# Mutating a minibinder against a molluscan U2A'/phosphoprotein 32 family protein

The target is a U2A'/phosphoprotein 32 family A C-terminal domain-containing protein from Mollusca, possibly a single domain of it: MALTEAKSGARARWSLAYSNLAGPPVELTRKYGNIIEELDMSNNRVSDLRFLADFPKLNTLVVDHNAIHSHVKIPYMPGLHTIWLNHNSVKNLGIFLETLSKNCPNLRYLSLMNNEAAPSYFNGGTLQQYTEFRYLVISSLSKLEYLDFQPVTQQERREAEKAYSIKVKKKTSKGSIKKSSTENLS

The starting design is a 63-residue minibinder: MELRRVERFLRRMFSPRQREILERLAREQSGPAQEVLAAHGFRVERDPDTGRPYLVHAGYRIR

Structure prediction before any mutation:
């Protein structure tokens, strides 16, 4: 296992790409976990992200070309702002976004290109399906600024709110009370 | 230099078959082809010397 510093004097950025790893080496984690801010693990065998709990300062994670699935486990990472997840195995977008929004609430940059859950020309998805995909992701991640390397526009946020309103949450607390007061049963 | 940066991005993000398809869509210049390219973050620009179309991707400029 080779440990590689990204540049002289900066131990905050590490690349472990193309290393046939299921997770970062224990020695890297022990020595540098508390200071690493950017970790590139592209082209490995990662399928579990629980190791992120050992990287409290991590703000940027690249896991392109791995084995991440819809039910991936992610610890609470409020400081994580960037995740690249291109070329993984995310199929169920709803399950994935529930986990991501709960555990990475301040995410600004996300890429899901070349996942089954992300409709595209290459997997037979239509432009309307891609638009709906974007609205769902945008509505789930309130601070998202870029999705699939394309800016999240103010117009898209308005359309996403219409389609997947944040107000829909009220059915668990406020909406159920209003629903019980509906005209038919109160 | 610009071509090399775009080429490195395309190789990282898209397979050879996907890149061939994207280049074909760029040459097609139809409304539907332009919509597909835009949905994947591409713009078509033209070489000022030859007039030939080529792809530019916004994600390349972020990183």
């Amino acid at each position: 296992m080779a440990l590689t510093e990204a540049k002289s004097g900066a131990r905050a950025r590490w690349s472990l790409a193309y290393s046939n790893l299921a997770g970062p080496p224990v020695e890297l984690t022990r020595k540098y976990g508390n200071i690493i801010e950017e970790l590139d693990m592209s082209n490995n065998r990662v399928s579990d992200l629980r190791f992120l709990a050992d990287f409290p300062k991590l703000n940027t994670l690249v896991v392109d070309h791995n084995a991440i699935h819809s039910h991936v486990k992610i610890p609470y990472m409020p400081g994580l702002h960037t995740i690249w997840l291109n070329h993984n195995s995310v199929k169920n977008l709803g399950i994935f976004l529930e986990t991501l929004s709960k555990n990475c609430p301040n995410l600004r940059y996300l890429s899901l290109m070349n996942n089954e859950a992300a409709p595209s020309y290459f997997n037979g998805g239509t432009l309307q399906q891609y638009t709906e995909f974007r609205y769902l992701v945008i509505s789930s991640l309130s601070k998202l600024e870029y999705l699939d390397f394309q800016p999240v526009t103010q117009q898209e946020r308005r359309e996403a709110e219409k389609a997947y309103s944040i107000k829909v949450k009220k059915k668990t607390s406020k909406g159920s009370i209003k629903k019980s007061s509906t005209e038919n049963l109160s | 230099m610009e071509l090399r940066r775009v080429e490195r991005f395309l190789r990282r993000m898209f397979s050879p078959r996907q890149r061939e398809i994207l280049e074909r869509l760029a040459r097609e210049q139809s409304g539907p082809a332009q919509e597909v390219l835009a949905a994947h973050g591409f713009r078509v620009e033209r070489d000022p010397d030859t007039g030939r179309p080529y792809l530019v991707h916004a994600g390349y400029r972020i990183r």

The site consists mostly of target loops and is rich in aromatic residues. Binder Met13 rests against target Trp84 and Phe149, while binder Phe14, Gln18, Ile21 and Leu22 gather around target Phe122. From the binder's third helix, Val36 and His40 meet target Tyr121. All structures and effects on binding described here come from computation, and none has been measured.

## Leucine 3 to arginine

Binder Leu3, in the first helix, has no steady contact with the target. With arginine, the design scores above the start and becomes the baseline, the design on which further mutations are made. Arg3 makes no lasting contact either, and binder Arg63 leaves target Trp84, so the contacts do not explain the gain.

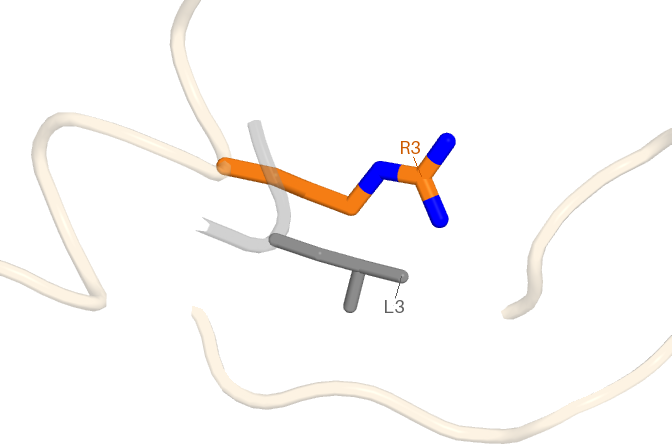
Leucine 3 to arginine, with the old side chain gray and the new one orange; target residues, blue in close-ups, are too distant to appear. Dashes in these pictures mark polar contacts in a single prediction; the text counts only contacts that most of the models share.

## Isoleucine 62 to methionine

In this baseline, binder Ile62 in the fourth helix has no consistent target partner. Methionine ranks about the same and is not kept. It also finds no partner, and binder His40 loses a hydrogen bond to the backbone of target Tyr121.

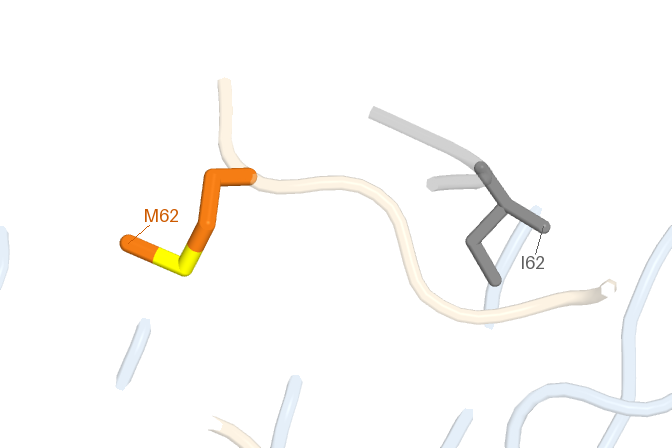
Isoleucine 62 to methionine, with the old binder laid onto the new pose and no target residue near enough to draw.

## Phenylalanine 14 to leucine

Binder Phe14 sits in a loop, against target Met113 and Phe122. Leucine is predicted to impair binding, so phenylalanine stays. The mutant cannot be placed confidently on the target. Its smaller side chain may fail to fill the space occupied by the ring.

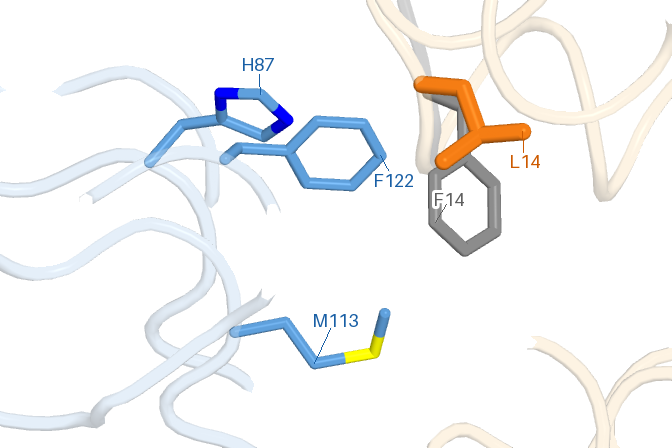
Phenylalanine 14 to leucine, with target His87, Met113 and Phe122.

## Phenylalanine 9 to leucine and phenylalanine 14 to isoleucine

Binder Phe9, in the first helix, touches target Phe149, and binder Phe14 touches target Met113 and Phe122. Replacing both scores below the baseline, and the pair is dropped.

The binder shifts: its Leu9 meets target Val62 and Trp84, its Val6 and Leu10 gain contacts, and its Ile14 has no steady partner. The result fits a preference for a ring at position 14, although either mutation could be responsible.

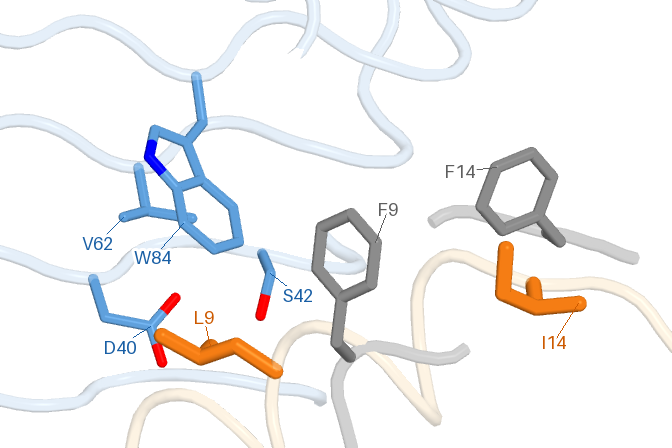
Phenylalanine 9 to leucine and phenylalanine 14 to isoleucine, with the old binder laid onto the new pose beside target Asp40, Ser42, Val62 and Trp84.

## Methionine 13 to asparagine and arginine 63 to leucine

Binder Met13, in the first helix, lies against target Trp84, Asn86, Met113 and Phe149, with a backbone hydrogen bond to target His87. The binder's terminal Arg63 only grazes target Glu38. This design ranks worse and is set aside.

In a shifted pose, binder Asn13 touches target Asn86 and hydrogen-bonds to target Asn114, while binder Leu63 holds no contact. The new polar bonds probably do not repay the lost hydrophobic packing, though the two mutations are not separated.

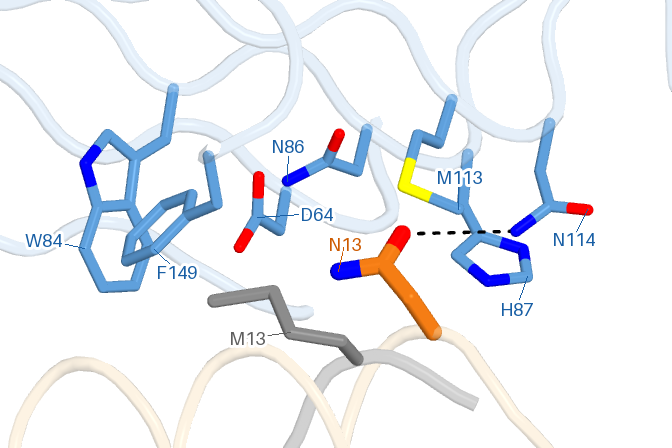
Methionine 13 to asparagine, amid target residues including Trp84, Asn86, His87, Met113, Asn114 and Phe149.

## Alanine 39 to threonine

Binder Ala39, in the third helix, makes a backbone hydrogen bond to target Gln150. Threonine scores about level with the baseline, which stands. Thr39 keeps the bond and adds packing against target Leu127 and Tyr130, so extra contact need not bring a better ranking.

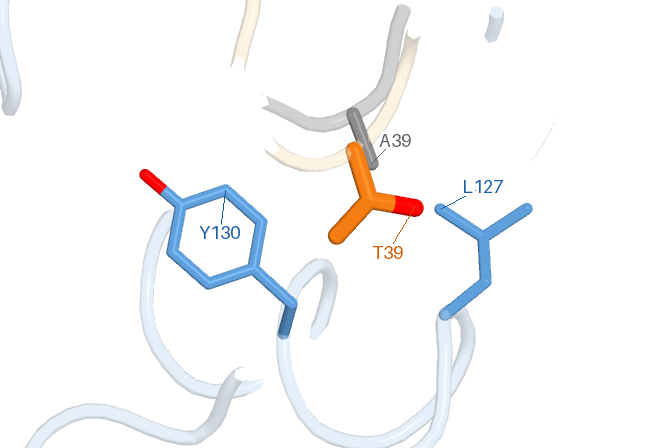
Alanine 39 to threonine, with target Leu127 and Tyr130.

## Alanine 58 to valine

Binder Ala58, in the fourth helix, makes no persistent target contact. Valine is predicted to improve binding and joins Arg3 in the baseline. Val58 just brushes target Pro151. A little more hydrophobic surface may help, but so light a touch is a weak explanation.

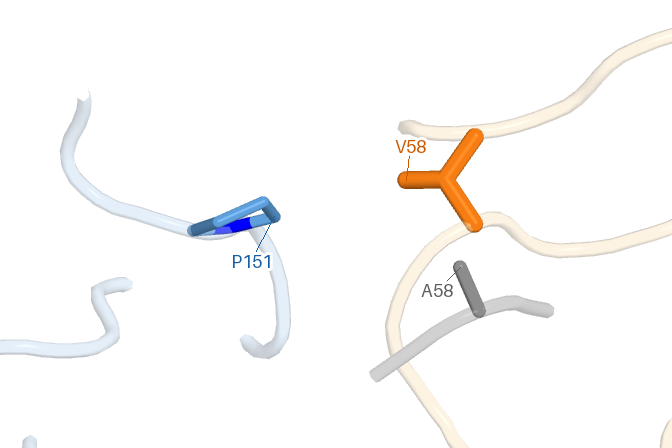
Alanine 58 to valine, with target Pro151.

## Valine 36 to isoleucine

Binder Val36, in the third helix, leans on target Tyr121. Isoleucine leaves the ranking essentially unchanged and is not adopted. It meets the same ring, which binder His40 now also packs against. Valine seems large enough for this contact.

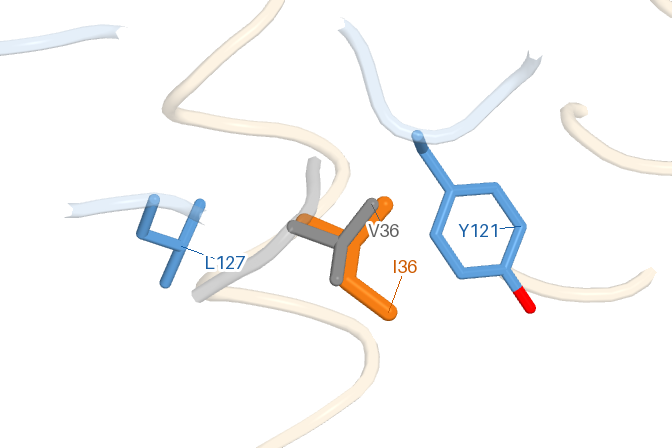
Valine 36 to isoleucine, with target Tyr121 and Leu127.

## Arginine 63 to histidine

In the current baseline, binder Arg63 rests on target Trp84. The histidine design scores much the same, so arginine remains. His63 only skims that ring, and binder His40 and Tyr60 lose packing against target Phe122 and Phe149, respectively. The terminal contact, which varies between models, appears to matter little.

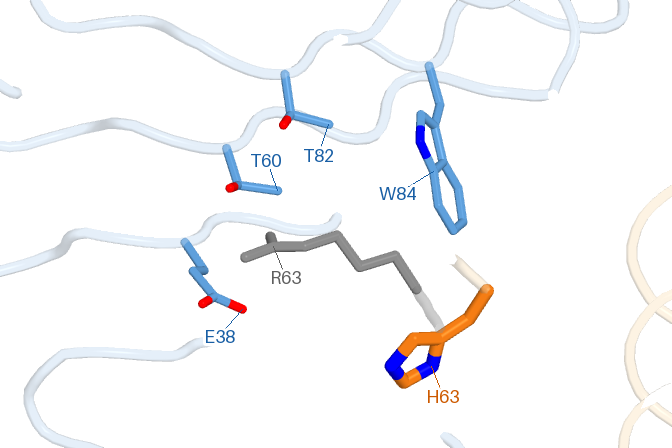
Arginine 63 to histidine, with target Glu38, Thr60, Thr82 and Trp84.

## Phenylalanine 9 to tryptophan and histidine 40 to asparagine

Binder Phe9 contacts target Phe149. Binder His40, in the third helix, sits against target Ser120 and Phe122 and hydrogen-bonds to the backbone of target Tyr121. The double mutant ranks far worse and is discarded.

No reliable pose emerges. Tryptophan may be too bulky, or asparagine too small to replace the histidine ring, but this design cannot apportion the loss.

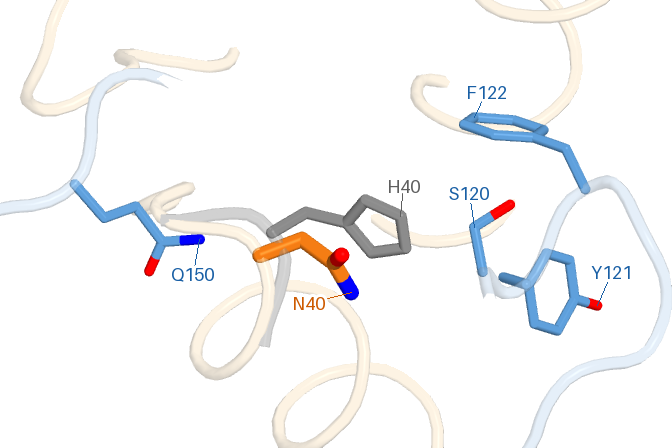
Histidine 40 to asparagine, with target Ser120, Tyr121, Phe122 and Gln150.

## Arginine 12 to leucine and glutamate 35 to phenylalanine

Binder Arg12, in the first helix, forms a salt bridge with target Asp64 and lies against target Trp84. Binder Glu35, in the third helix, touches target Leu127. Together the mutations score far below the baseline, and neither is kept.

Binder Leu12 only grazes target His65 and His87, binder Phe35 still meets target Leu127, and binder Met13 loses target Met113. Removing the charge pair is a plausible cause, although a poorly buried phenylalanine could also contribute.

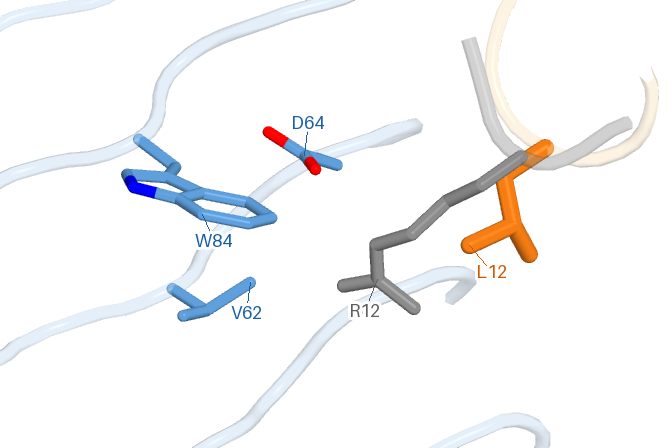
Arginine 12 to leucine, with target Val62, Asp64 and Trp84.

## Leucine 22 to alanine

Binder Leu22, in the second helix, presses against target Phe122. Alanine is predicted to improve binding greatly, and this design becomes the baseline.

Ala22 still touches target Phe122, while binder Leu25 now reaches that residue and binder Gln18 hydrogen-bonds to its backbone. Binder Arg12 gains a backbone hydrogen bond to target His65. In exchange, binder Arg12 and Met13 leave target Trp84, and binder Phe14 leaves target Phe122. The smaller side chain probably relieves crowding, letting the helix settle around the target's ring.

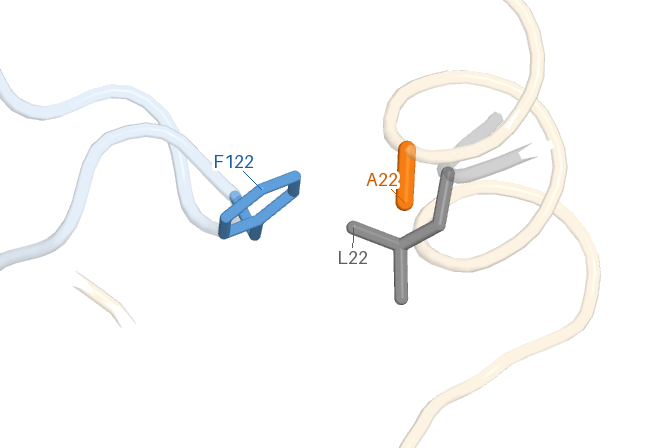
Leucine 22 to alanine, with target Phe122.

## Leucine 55 to alanine and isoleucine 62 to phenylalanine

Binder Leu55, in the second strand, has no regular target contact, whereas binder Ile62 now lies among target Trp84, Tyr146 and Phe149. The design ranks better, and both mutations enter the baseline.

Binder Phe62 keeps those partners and adds target Tyr109, while binder Ala55 stays off the interface. A ring plausibly suits this aromatic cluster better than isoleucine or methionine does, but neither mutation is tested alone.

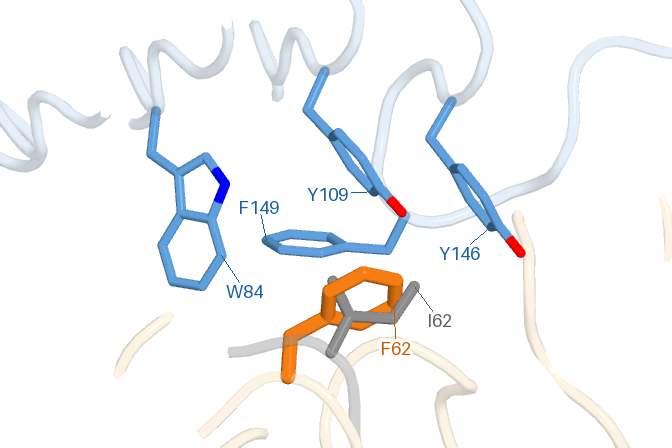
Isoleucine 62 to phenylalanine, with target Trp84, Tyr109, Tyr146 and Phe149.

## Glutamine 18 to glutamate

Binder Gln18, in the second helix, hydrogen-bonds to target Asn114 and to the backbone of target Phe122, against which it also packs. Glutamate scores below the baseline and is not retained.

Glu18 loses the bond to the target backbone but keeps the other contacts. Glutamine's amide can both donate and accept hydrogen bonds, whereas a carboxylate only accepts, so the missing donor is the likely cost.

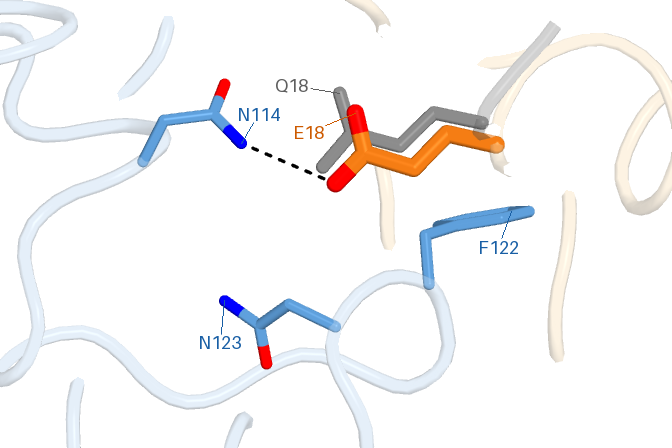
Glutamine 18 to glutamate, with target Asn114, Phe122 and Asn123.

## Methionine 13 to serine

Binder Met13 now nestles against target Asn86 and Met113, and its backbone bonds to target His87 and Asn114. Serine is predicted to impair binding, so methionine stays. The backbone bonds survive, but the packing disappears. As with asparagine, a short polar side chain seems a poor substitute for a long hydrophobic one.

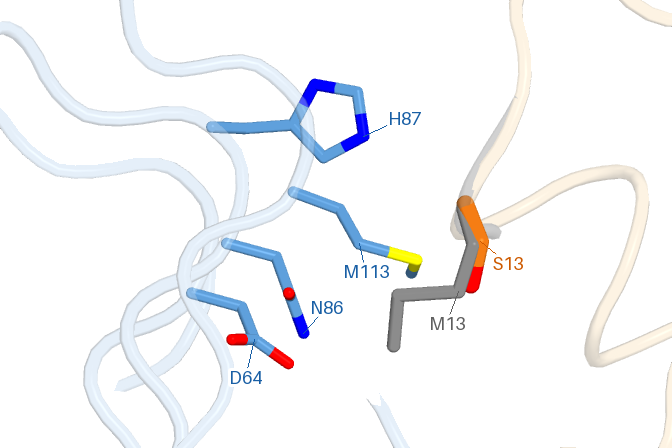
Methionine 13 to serine, with target Asp64, Asn86, His87 and Met113.

## Phenylalanine 42 to valine

Binder Phe42 reaches from the first strand to target Phe122. With valine the design ranks far worse, and the baseline holds. The mutant's placement is too uncertain to read contacts from. Valine is probably too short to meet the target's ring, and it may also leave a gap in the binder's own core.

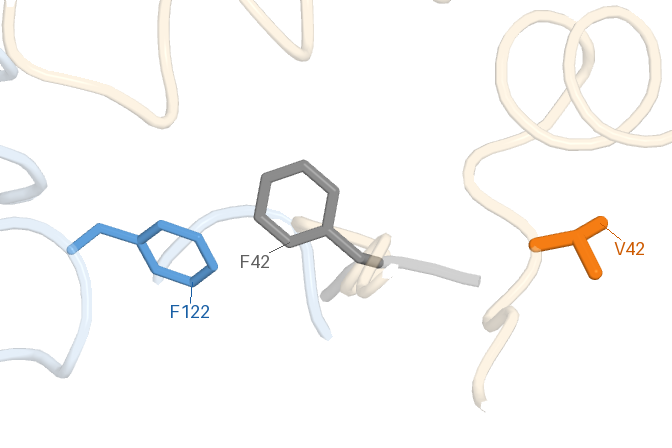
Phenylalanine 42 to valine, with the variant laid onto the earlier pose beside target Phe122.

## Glutamine 18 to tyrosine

Binder Gln18 bridges target Asn114 and the backbone of target Phe122 through hydrogen bonds. Tyrosine scores far below the baseline and is dropped. Tyr18 lies against target Phe122 and Asn123 but makes neither bond. Alongside the milder loss with glutamate, this suggests that the position depends more on the amide's hydrogen bonds than on bulk.

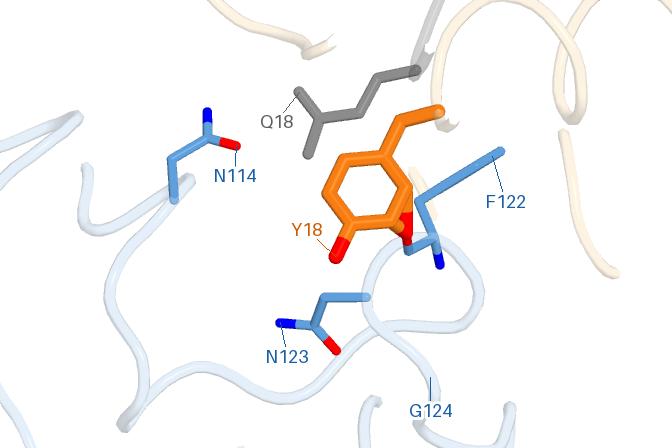
Glutamine 18 to tyrosine, with target Asn114, Phe122, Asn123 and Gly124.

## Histidine 40 to asparagine

Binder His40 now fits among target Ser120, Tyr121, Phe122 and Tyr130, hydrogen-bonding to the Tyr121 backbone. Asparagine on its own ranks worse, so histidine remains.

Asn40 preserves the bond but loses the packing. Binder Leu25 and Gly41 also lose contacts with target Phe122 and Gln150, respectively, although binder His57 and Arg63 gain others. The ring's shape apparently matters, which may account for part of the earlier loss when this mutation accompanies binder Trp9.

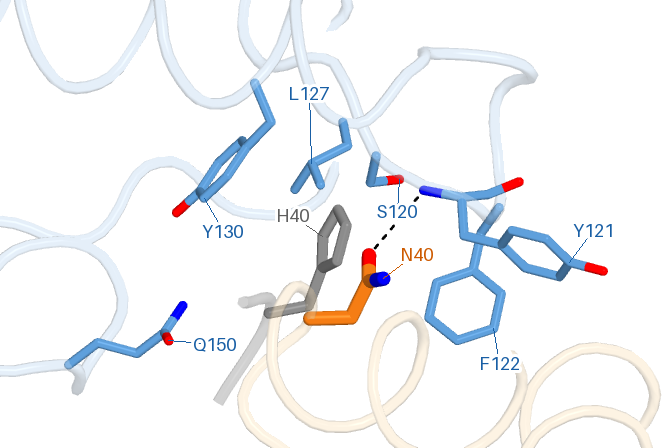
Histidine 40 to asparagine, with target Ser120, Tyr121, Phe122, Leu127, Tyr130 and Gln150.

## The resulting design

The best design carries leucine 3 to arginine, leucine 22 to alanine, leucine 55 to alanine, alanine 58 to valine and isoleucine 62 to phenylalanine. It ranks far better than the start, and its interface is predicted with confidence.

Its sequence is: MERRRVERFLRRMFSPRQREIAERLAREQSGPAQEVLAAHGFRVERDPDTGRPYAVHVGYRFR

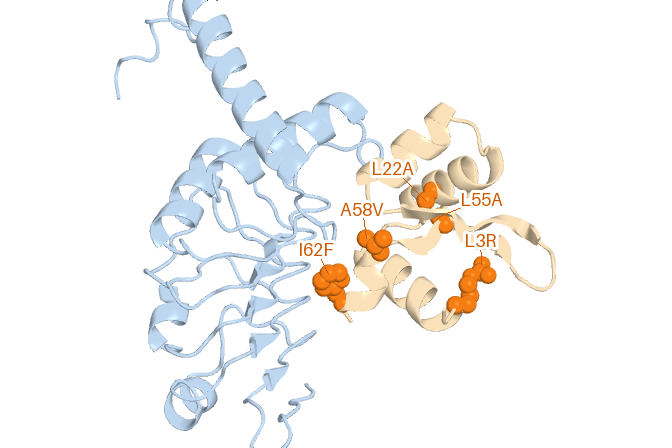
The final complex, with the target pale blue, the binder pale orange and the side chains that differ from the start as orange spheres.

## What this target wants from a binder

The predictions favor a close fit around target Tyr121 and Phe122. Binder Ile21, Leu25, Val36 and Phe42 supply hydrophobic packing, with phenylalanine strongly preferred to valine at 42. Binder position 18 favors an amide that bonds to both target Asn114 and the Phe122 backbone, and position 40 favors histidine, which packs as well as hydrogen-bonds. At binder position 22, a small alanine does far better than leucine.

Along the binder's first helix and the following loop, the models prefer a long hydrophobic Met13 and an aromatic Phe14, both against target Met113. Binder Phe9, His57, Val58 and Phe62 cover target Phe149, with Phe62 extending to target Trp84, Tyr109 and Tyr146. Arginine at binder position 12 and phenylalanine at 9 and 62 look worth keeping, though the evidence for each comes from paired mutations.

The predictions argue against short polar residues at binder position 13, aliphatic replacements at 14 or 42, glutamate or tyrosine at 18, and asparagine at 40. Slightly larger side chains at 36 and 39 bring no computed gain. They favor preserving the hydrogen bonds together with the packing around them, while leaving target Phe122 enough room.